User: This site on a Bacillota catalase mixes exposed aromatic and aliphatic side chains with several arginines. How does a 64-residue minibinder cover the greasy surface while accommodating the charges beside it?

Target sequence: MHFWGHLKTVHRHRALVRKYCFRLGLYWQGLTHDLSKYAPVEFFAGVKYFQGDHSPNDAQRKAFGYSASWLHHKGRNRHHFEYWTDYSPTGEGIVGVEMPKKYVAEMFCDRLAASKVYRGDAFNPGDPYRFFLRGKQRRLLLHPATESLLETILIKLRDEGEDAAFDYIRHEVLGK

Starting binder: MKFTEFELALLSQGFEALETGIKDASTSSKRDAYYGNKMIKYSLMMIKMVFKSYERRKREEENN

The two are predicted to dock like this:
């Protein structure tokens, strides 16, 4: 039974995202981050496919060819770029739409928190950018402007550390 | 009338965040105390909003 392991992982991740969002003045976003994970379709898939240090969504994809948990999650969470997709006005099918800055900031907090939880003591400031670089095939629908902003933030985290990255986001990205 | 699953999730997270905020507000770190007090404020607002939502739904059910 992986119920308690999955619950602890969800709670730890959300607590970190909440803390990071609060540093950015994103109070409601921090408090409500990922509440859809408590919906049965997402929560029990996480329990059943719990891996401790890897996404249960990937386990579902390997088993079934898709993740019902992920489909539910991305449609309800604006901090995932997959939420920001729509038909192209020029007929190219589905394309990425530029994310509002506050959701790019939450996405960064989410990725930093995820990296901290899964890397544990092995975490270093370059890890979120390394993961970003490895995930290019999963970002085909990421709007170029959003990708450029996220990359800038991740590089700042890598080269100058957390305090510098949070200061940059707060002042230069969010205009606080 | 019962709380919805979403309302229960918000209450659970609201009380967890409130506990964290109280703990952080009492630290010697000025940054942690500042954001701890913000967490107290916003977690209480969220808890109150859940109860208002419940009361609104209860009134709507009574009016059907």
């Amino acid at each position: 039974m992986h119920f308690w392991g999955h619950l602890k992982t969800v709670h730890r991740h959300r607590a970190l995202v909440r803390k990071y969002c609060f540093r950015l003045g994103l109070y409601w976003q921090g408090l409500t981050h990922d509440l859809s994970k408590y919906a049965p379709v997402e929560f029990f898939a996480g329990v059943k496919y719990f891996q401790g240090d890897h996404s249960p969504n990937d386990a579902q994809r390997k088993a079934f060819g898709y993740s019902a948990s992920w489909l539910h999650h991305k449609g309800r969470n604006r901090h995932h770029f997959e939420y920001w997709t729509d038909y192209s006005p020029t007929g190219e099918g589905i394309v990425g739409v530029e994310m509002p800055k506050k959701y790019v900031a939450e996405m960064f907090c989410d990725r930093l928190a995820a990296s901290k939880v899964y890397r544990g003591d092995a975490f270093n400031p370059g890890d979120p950018y390394r993961f970003f670089l490895r995930g290019k095939q999963r970002r085909l629908l990421l709007h170029p402007a959003t990708e450029s902003l996220l990359e800038t933030i991740l590089i700042k985290l890598r080269d100058e550390g957390e305090d510098a990255a949070f200061d940059y986001i707060r002042h230069e990205v969010l205009g606080k | 009338m019962k709380f919805t699953e979403f309302e229960l999730a918000l209450l659970s997270q609201g009380f967890e965040a409130l506990e964290t905020g109280i703990k952080d507000a009492s630290t010697s770190s000025k940054r942690d105390a500042y954001y701890g007090n913000k967490m107290i404020k916003y977690s209480l607002m969220m808890i109150k909003m859940v109860f208002k939502s419940y009361e609104r739904r209860k009134r709507e059910e009574e009016n059907n």

Reply: It uses two helices. Helix 1 lies against target Arg14, Arg18, Leu35 and Tyr38, while helix 2 covers target Phe22, Arg23, Tyr27, Trp28 and Leu31. All structures and binding outcomes here are computed, and none comes from an assay. Each trial alters the best binder so far, called the parent, and is compared with it.

User: Is the p.Tyr42Met variant likely to gain or lose affinity?

Reply: Likely neither; predicted affinity holds. Binder Tyr42, on helix 2, rests against target Tyr27 and Trp28. Methionine keeps both contacts and also reaches target Phe22, suggesting that a flexible hydrophobic chain can stand in for the ring. With no clear gain, the parent stays.

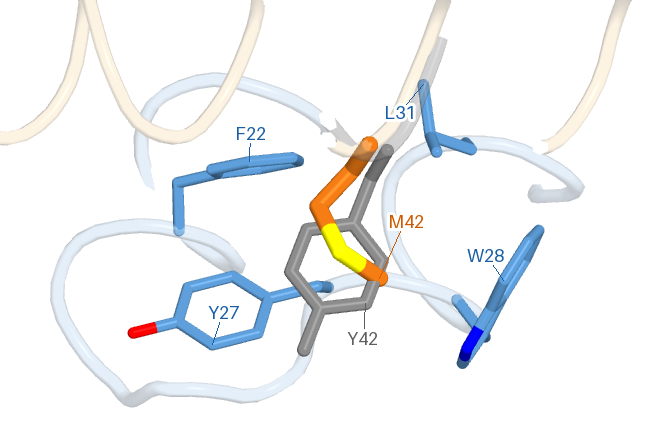
The p.Tyr42Met substitution, with the old side chain gray, the new one orange, and target Phe22, Tyr27, Trp28 and Leu31 blue. These views use one predicted model apiece and draw its polar contacts as dashes; only those that persist from model to model count as bonds in the text.

User: Is the p.Glu5Asp + p.Tyr35Trp + p.Lys38Tyr version a better binder than the parent?

Reply: No, it is predicted to be far poorer, and is dropped. In the parent, Glu5 on helix 1 grazes target Pro40. On helix 2, Tyr35 lies against target Phe22 and Arg23 and hydrogen-bonds to the latter's backbone, while Lys38 meets target Phe22 and Tyr27. The variant cannot be placed reliably. Its bulkier rings may crowd this patch, but no single substitution can be blamed.

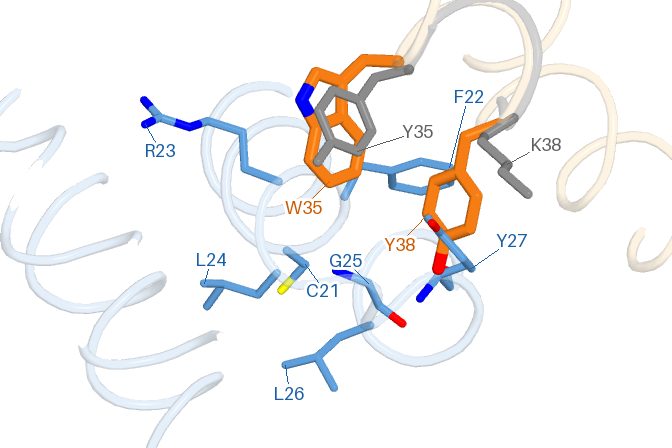
The p.Tyr35Trp + p.Lys38Tyr substitutions laid onto the parent's pose, near target Phe22, Arg23 and Tyr27.

User: Is binding preserved, improved or reduced following p.Lys38Phe?

Reply: Greatly reduced, in the prediction, so the lysine stays. Binder Lys38 lies against target Phe22 and Tyr27, yet phenylalanine leaves no dependable binding arrangement. Lysine can lay its flexible carbon chain along aromatic rings while keeping its charge in water, and a rigid ring may not fit that space.

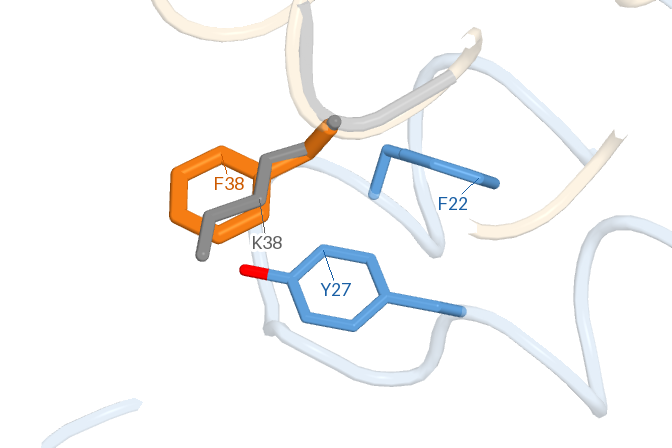
The p.Lys38Phe variant laid onto the parent's pose, beside target Phe22 and Tyr27.

User: Characterise the effect of p.Ala9Thr + p.Tyr34Arg + p.Met45Val on binding.

Reply: Strongly unfavourable: modelled binding suffers, and the parent stands. Binder Ala9 on helix 1 touches target Tyr38; on helix 2, Tyr34 brushes target Tyr27 and Met45 rests on target Trp28. The variant's contacts are too uncertain to read. Threonine and valine branch close to the backbone and suit helices less well, which might contribute, but the substitutions' effects cannot be separated.

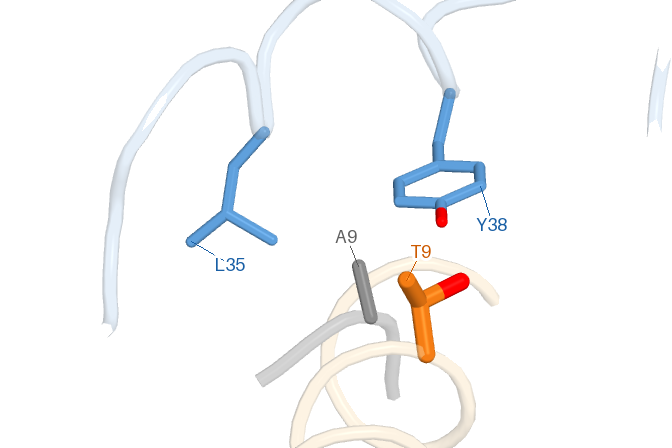
The p.Ala9Thr substitution with target Leu35 and Tyr38.

User: Is p.Met39Trp tolerated without loss of affinity?

Reply: No, predicted affinity falls sharply, and methionine is retained. Binder Met39, on helix 2, fits against target Arg18 and Phe22. With tryptophan, no trustworthy complex emerges. A plausible reading is that the space accepts a slender, bendable chain but not a broad indole.

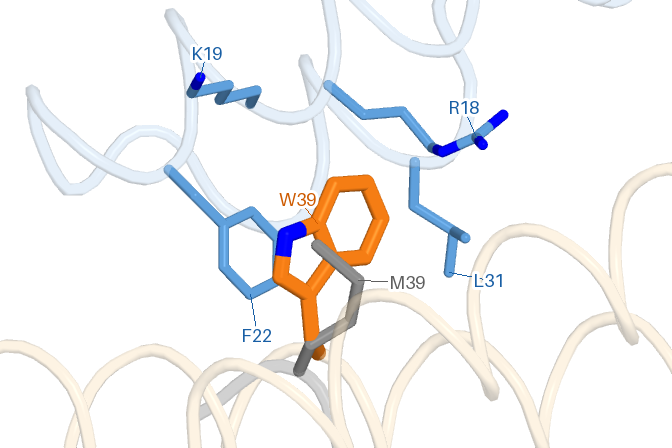
The p.Met39Trp substitution among target Arg18, Lys19, Phe22 and Leu31.

User: Would p.Ser29Asp be expected to gain or lose affinity?

Reply: It is expected to gain, and becomes the parent. Binder position 29 is in a loop, where neither serine nor aspartate makes lasting contact with the target. The contacts do not explain this improvement.

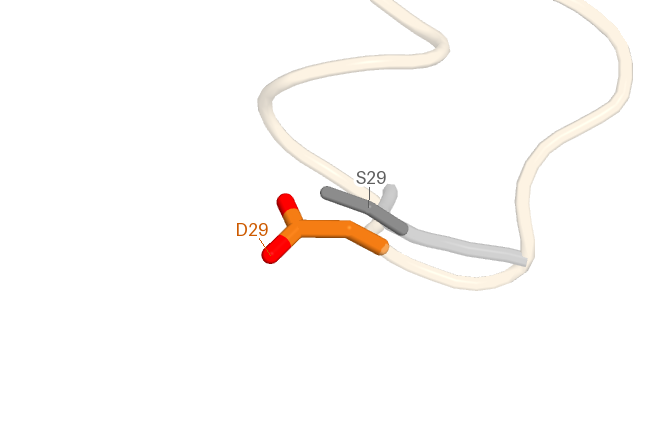
The p.Ser29Asp substitution, with no target residue near enough to draw.

User: Does p.Tyr35His make a better binder than this parent?

Reply: No, a much poorer one by prediction, so tyrosine stays. Histidine at binder position 35 still touches target Arg23, but loses the hydrogen bond to its backbone and the packing against target Phe22. The smaller ring probably lacks the reach to do both jobs.

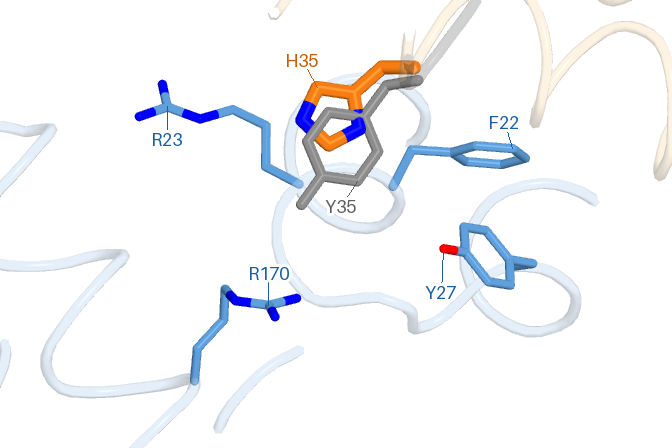
The p.Tyr35His substitution with target Phe22, Arg23, Tyr27 and Arg170.

User: After p.Thr20Asp, is binding preserved, improved or reduced?

Reply: Predicted binding is improved. Binder Thr20, on helix 1, only skims target Arg18, whereas aspartate forms a salt bridge with it. Turning a marginal contact into a definite one plausibly explains the gain. Asp20 joins Asp29 in the parent.

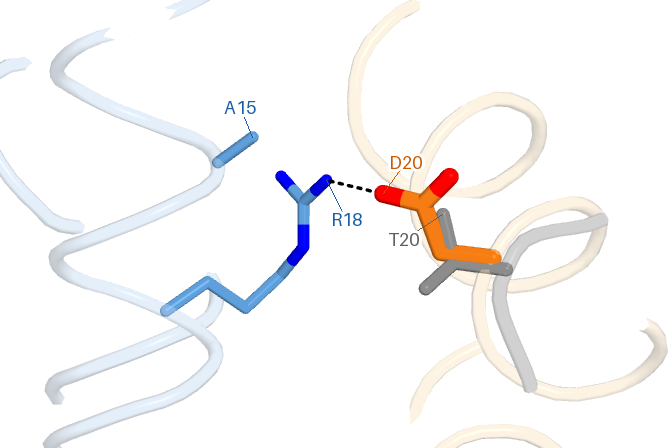
The p.Thr20Asp substitution beside target Ala15 and Arg18.

User: What effect does p.Tyr42Phe have on binding?

Reply: Neutral: computed binding is essentially unaltered, and the parent keeps tyrosine. In this parent, Tyr42 contacts target Phe22, Tyr27 and Trp28, and phenylalanine does the same. Together with the methionine result, this suggests that hydrophobic coverage is enough here and the hydroxyl is dispensable.

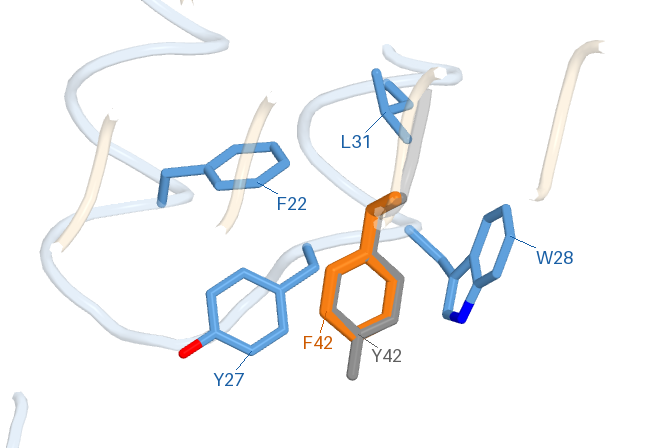
The p.Tyr42Phe substitution against target Phe22, Tyr27, Trp28 and Leu31.

User: Can the binder take p.Gln13Phe without losing affinity?

Reply: No, it is predicted to lose affinity, and the substitution is set aside. Binder Gln13, on helix 1, hydrogen-bonds to target Arg14 and Tyr38 and lies against Arg14 and Leu35. Phenylalanine spreads over target His11, Arg14, Ala15, Arg18 and Leu31, and binder Tyr35 gains contact with target Tyr27. The ring cannot supply those hydrogen bonds, however, and the wider packing apparently fails to compensate.

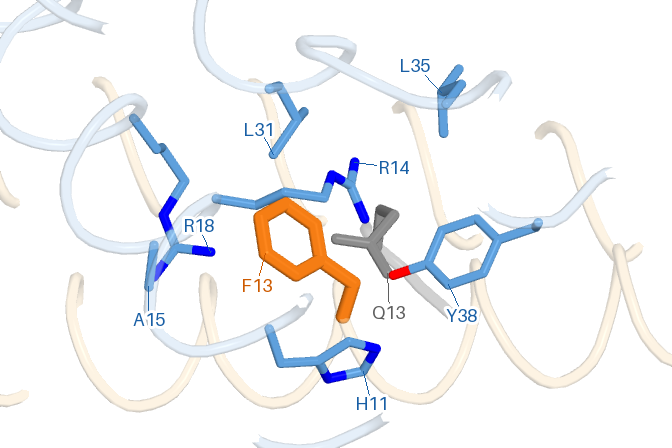
The p.Gln13Phe substitution among target His11, Arg14, Ala15, Arg18, Leu31, Leu35 and Tyr38.

User: Assess whether p.Met46Ile is likely to gain or lose affinity.

Reply: It is predicted to lose, so methionine remains. Binder Met46, on helix 2, spans target Trp28 and Leu31, while isoleucine reaches only Trp28. Binder Gln13 also loses its contact with target Leu35. The shorter, branched chain seems unable to bridge the same surface.

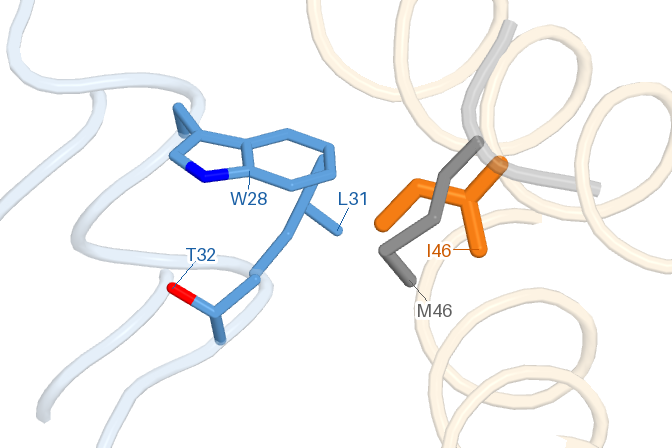
The p.Met46Ile substitution near target Trp28, Leu31 and Thr32.

User: Is the p.Gln13Glu version better than the parent?

Reply: No, their predicted binding is on par, and glutamine stays. Glutamate trades the hydrogen bonds with target Arg14 and Tyr38 for salt bridges with target Arg14 and Arg18, and rests against Leu31 and Leu35. One set of polar interactions seems to replace another evenly, perhaps because drawing a charge out of water has a cost.

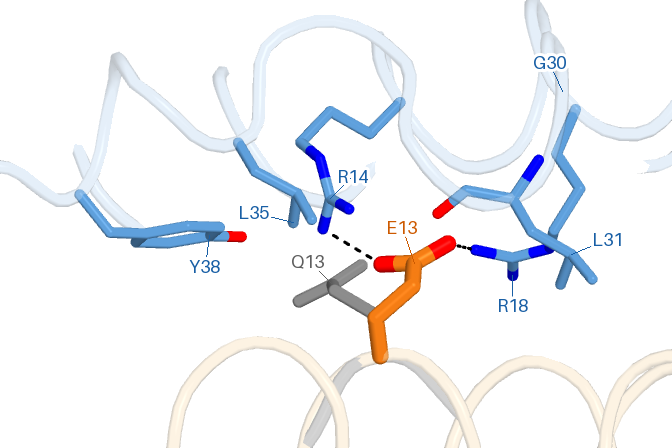
The p.Gln13Glu substitution with target Arg14, Arg18, Leu31, Leu35 and Tyr38.

User: On the current parent, does p.Lys38Phe preserve, improve or reduce binding?

Reply: It severely reduces predicted binding and is rejected again. Binder Lys38 still contacts target Phe22 and Tyr27, and the variant again has no reliable placement. Binder Asp20 and Asp29 do not rescue it, which suggests a problem with the ring itself.

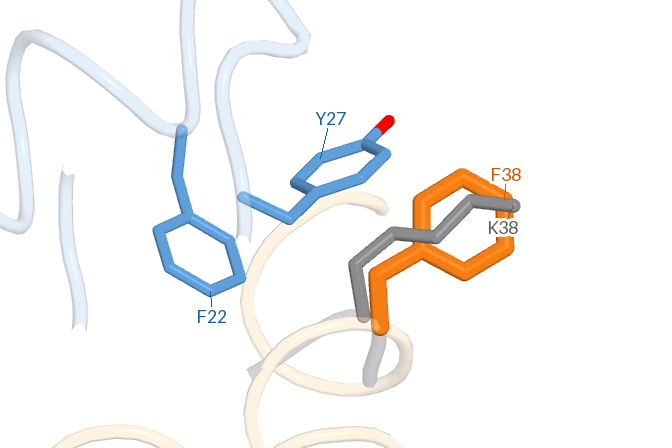
The p.Lys38Phe variant superimposed on the parent's pose, with target Phe22 and Tyr27.

User: How would you characterise p.Glu16Pro?

Reply: Neutral: modelled binding is about the same, and the parent is unchanged. Binder Glu16, on helix 1, forms a salt bridge with target Arg14, while proline merely grazes target Arg18. That bridge therefore seems dispensable. Proline usually disturbs helices, and the contacts do not show why it is tolerated here.

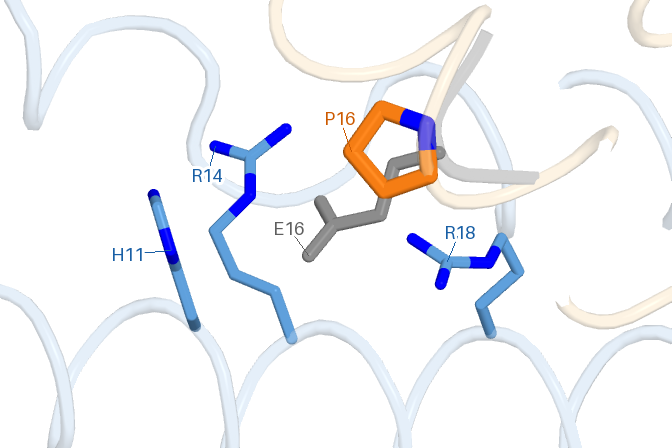
The p.Glu16Pro substitution near target His11, Arg14 and Arg18.

User: Is p.Ala9Trp + p.Met39Tyr + p.Tyr42Ile tolerated without loss of affinity?

Reply: No, the predicted loss is large, and none of these is kept. In the parent, Ala9 lightly touches target Leu35, Met39 meets target Arg18 and Phe22, and Tyr42 covers target Phe22, Tyr27 and Trp28. The variant has no credible bound arrangement. Trouble from a ring at binder position 39 would fit the earlier tryptophan result, but this trial does not isolate it.

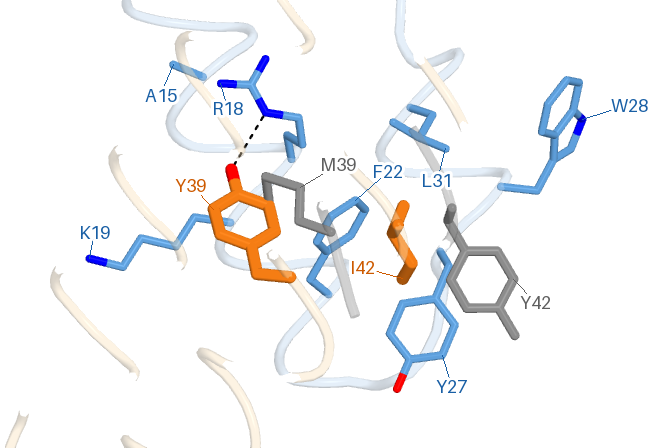
The p.Met39Tyr + p.Tyr42Ile substitutions with target Arg18, Phe22, Tyr27 and Trp28.

User: Is p.Gln13Arg + p.Glu16Ser + p.Asp20Tyr likely to gain or lose affinity?

Reply: It is predicted to gain, and becomes the parent. Like glutamine, binder Arg13 lies against target Arg14 and Leu35, but its hydrogen bonds go to the backbone of target Leu31 and His33 instead of to Arg14 and Tyr38. Binder Ser16 only brushes target His11 and Arg18, and binder Tyr20 settles on target Ala15.

The gain comes despite losing the salt bridges to target Arg14 and Arg18 and placing a positive charge near Arg14. Backbone hydrogen bonds and new packing may outweigh those costs, though the credit belongs to the combination.

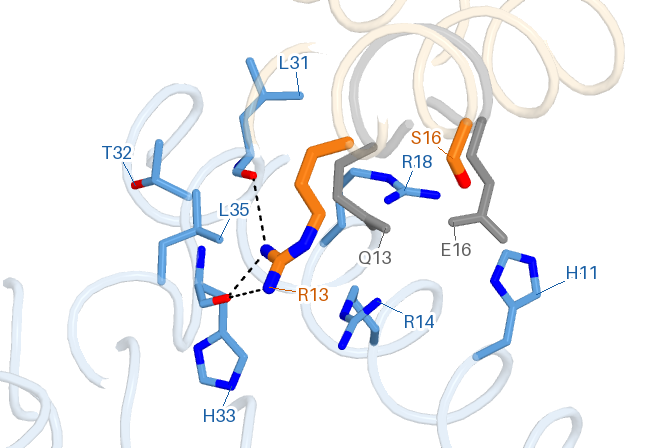
The p.Gln13Arg + p.Glu16Ser substitutions with target His11, Arg14, Arg18, Leu31, His33 and Leu35.

User: Which design is best overall?

Reply: The one carrying p.Gln13Arg + p.Glu16Ser + p.Thr20Tyr + p.Ser29Asp relative to the start. Its predicted binding is far better than the starting design's, and its interface is modelled with confidence.

Final binder: MKFTEFELALLSRGFSALEYGIKDASTSDKRDAYYGNKMIKYSLMMIKMVFKSYERRKREEENN

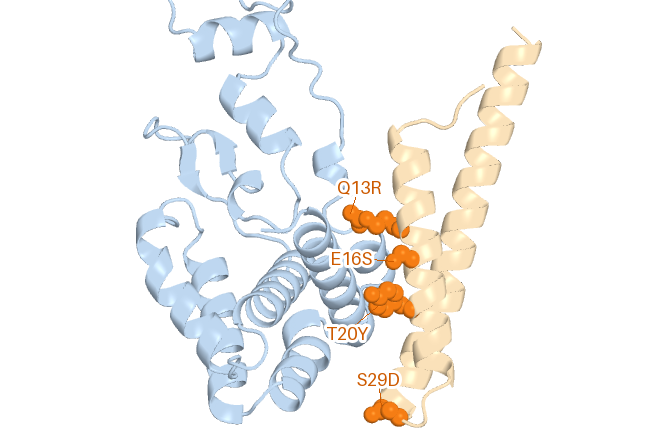
The whole final complex, with the target pale blue, the binder pale orange and the side chains that differ from the start as orange spheres.

User: What does this target want from a binder?

Reply: The predictions favour keeping the contact face of binder helix 2: Tyr35 for packing and a backbone hydrogen bond, flexible Lys38 and Met39 against target Phe22, and a long Met46 across target Trp28 and Leu31. Binder position 42 accepts tyrosine, phenylalanine or methionine. Binder Met45 and Met49 on target Trp28, binder Phe6 on target Leu35, and the salt bridge from binder Arg31 to target Asp163 also persist, though none is tested alone.

Helix 1 offers more freedom. The predictions favour a hydrogen-bonding side chain at position 13 and one that engages the target at position 20, with Arg13, Ser16 and Tyr20 the best combination seen, alongside Asp29 in the loop. They disfavour phenylalanine at 13, aromatic rings at 38 or 39, histidine at 35 and isoleucine at 46. Despite the target's arginines, extra salt bridges do not reliably improve predicted binding.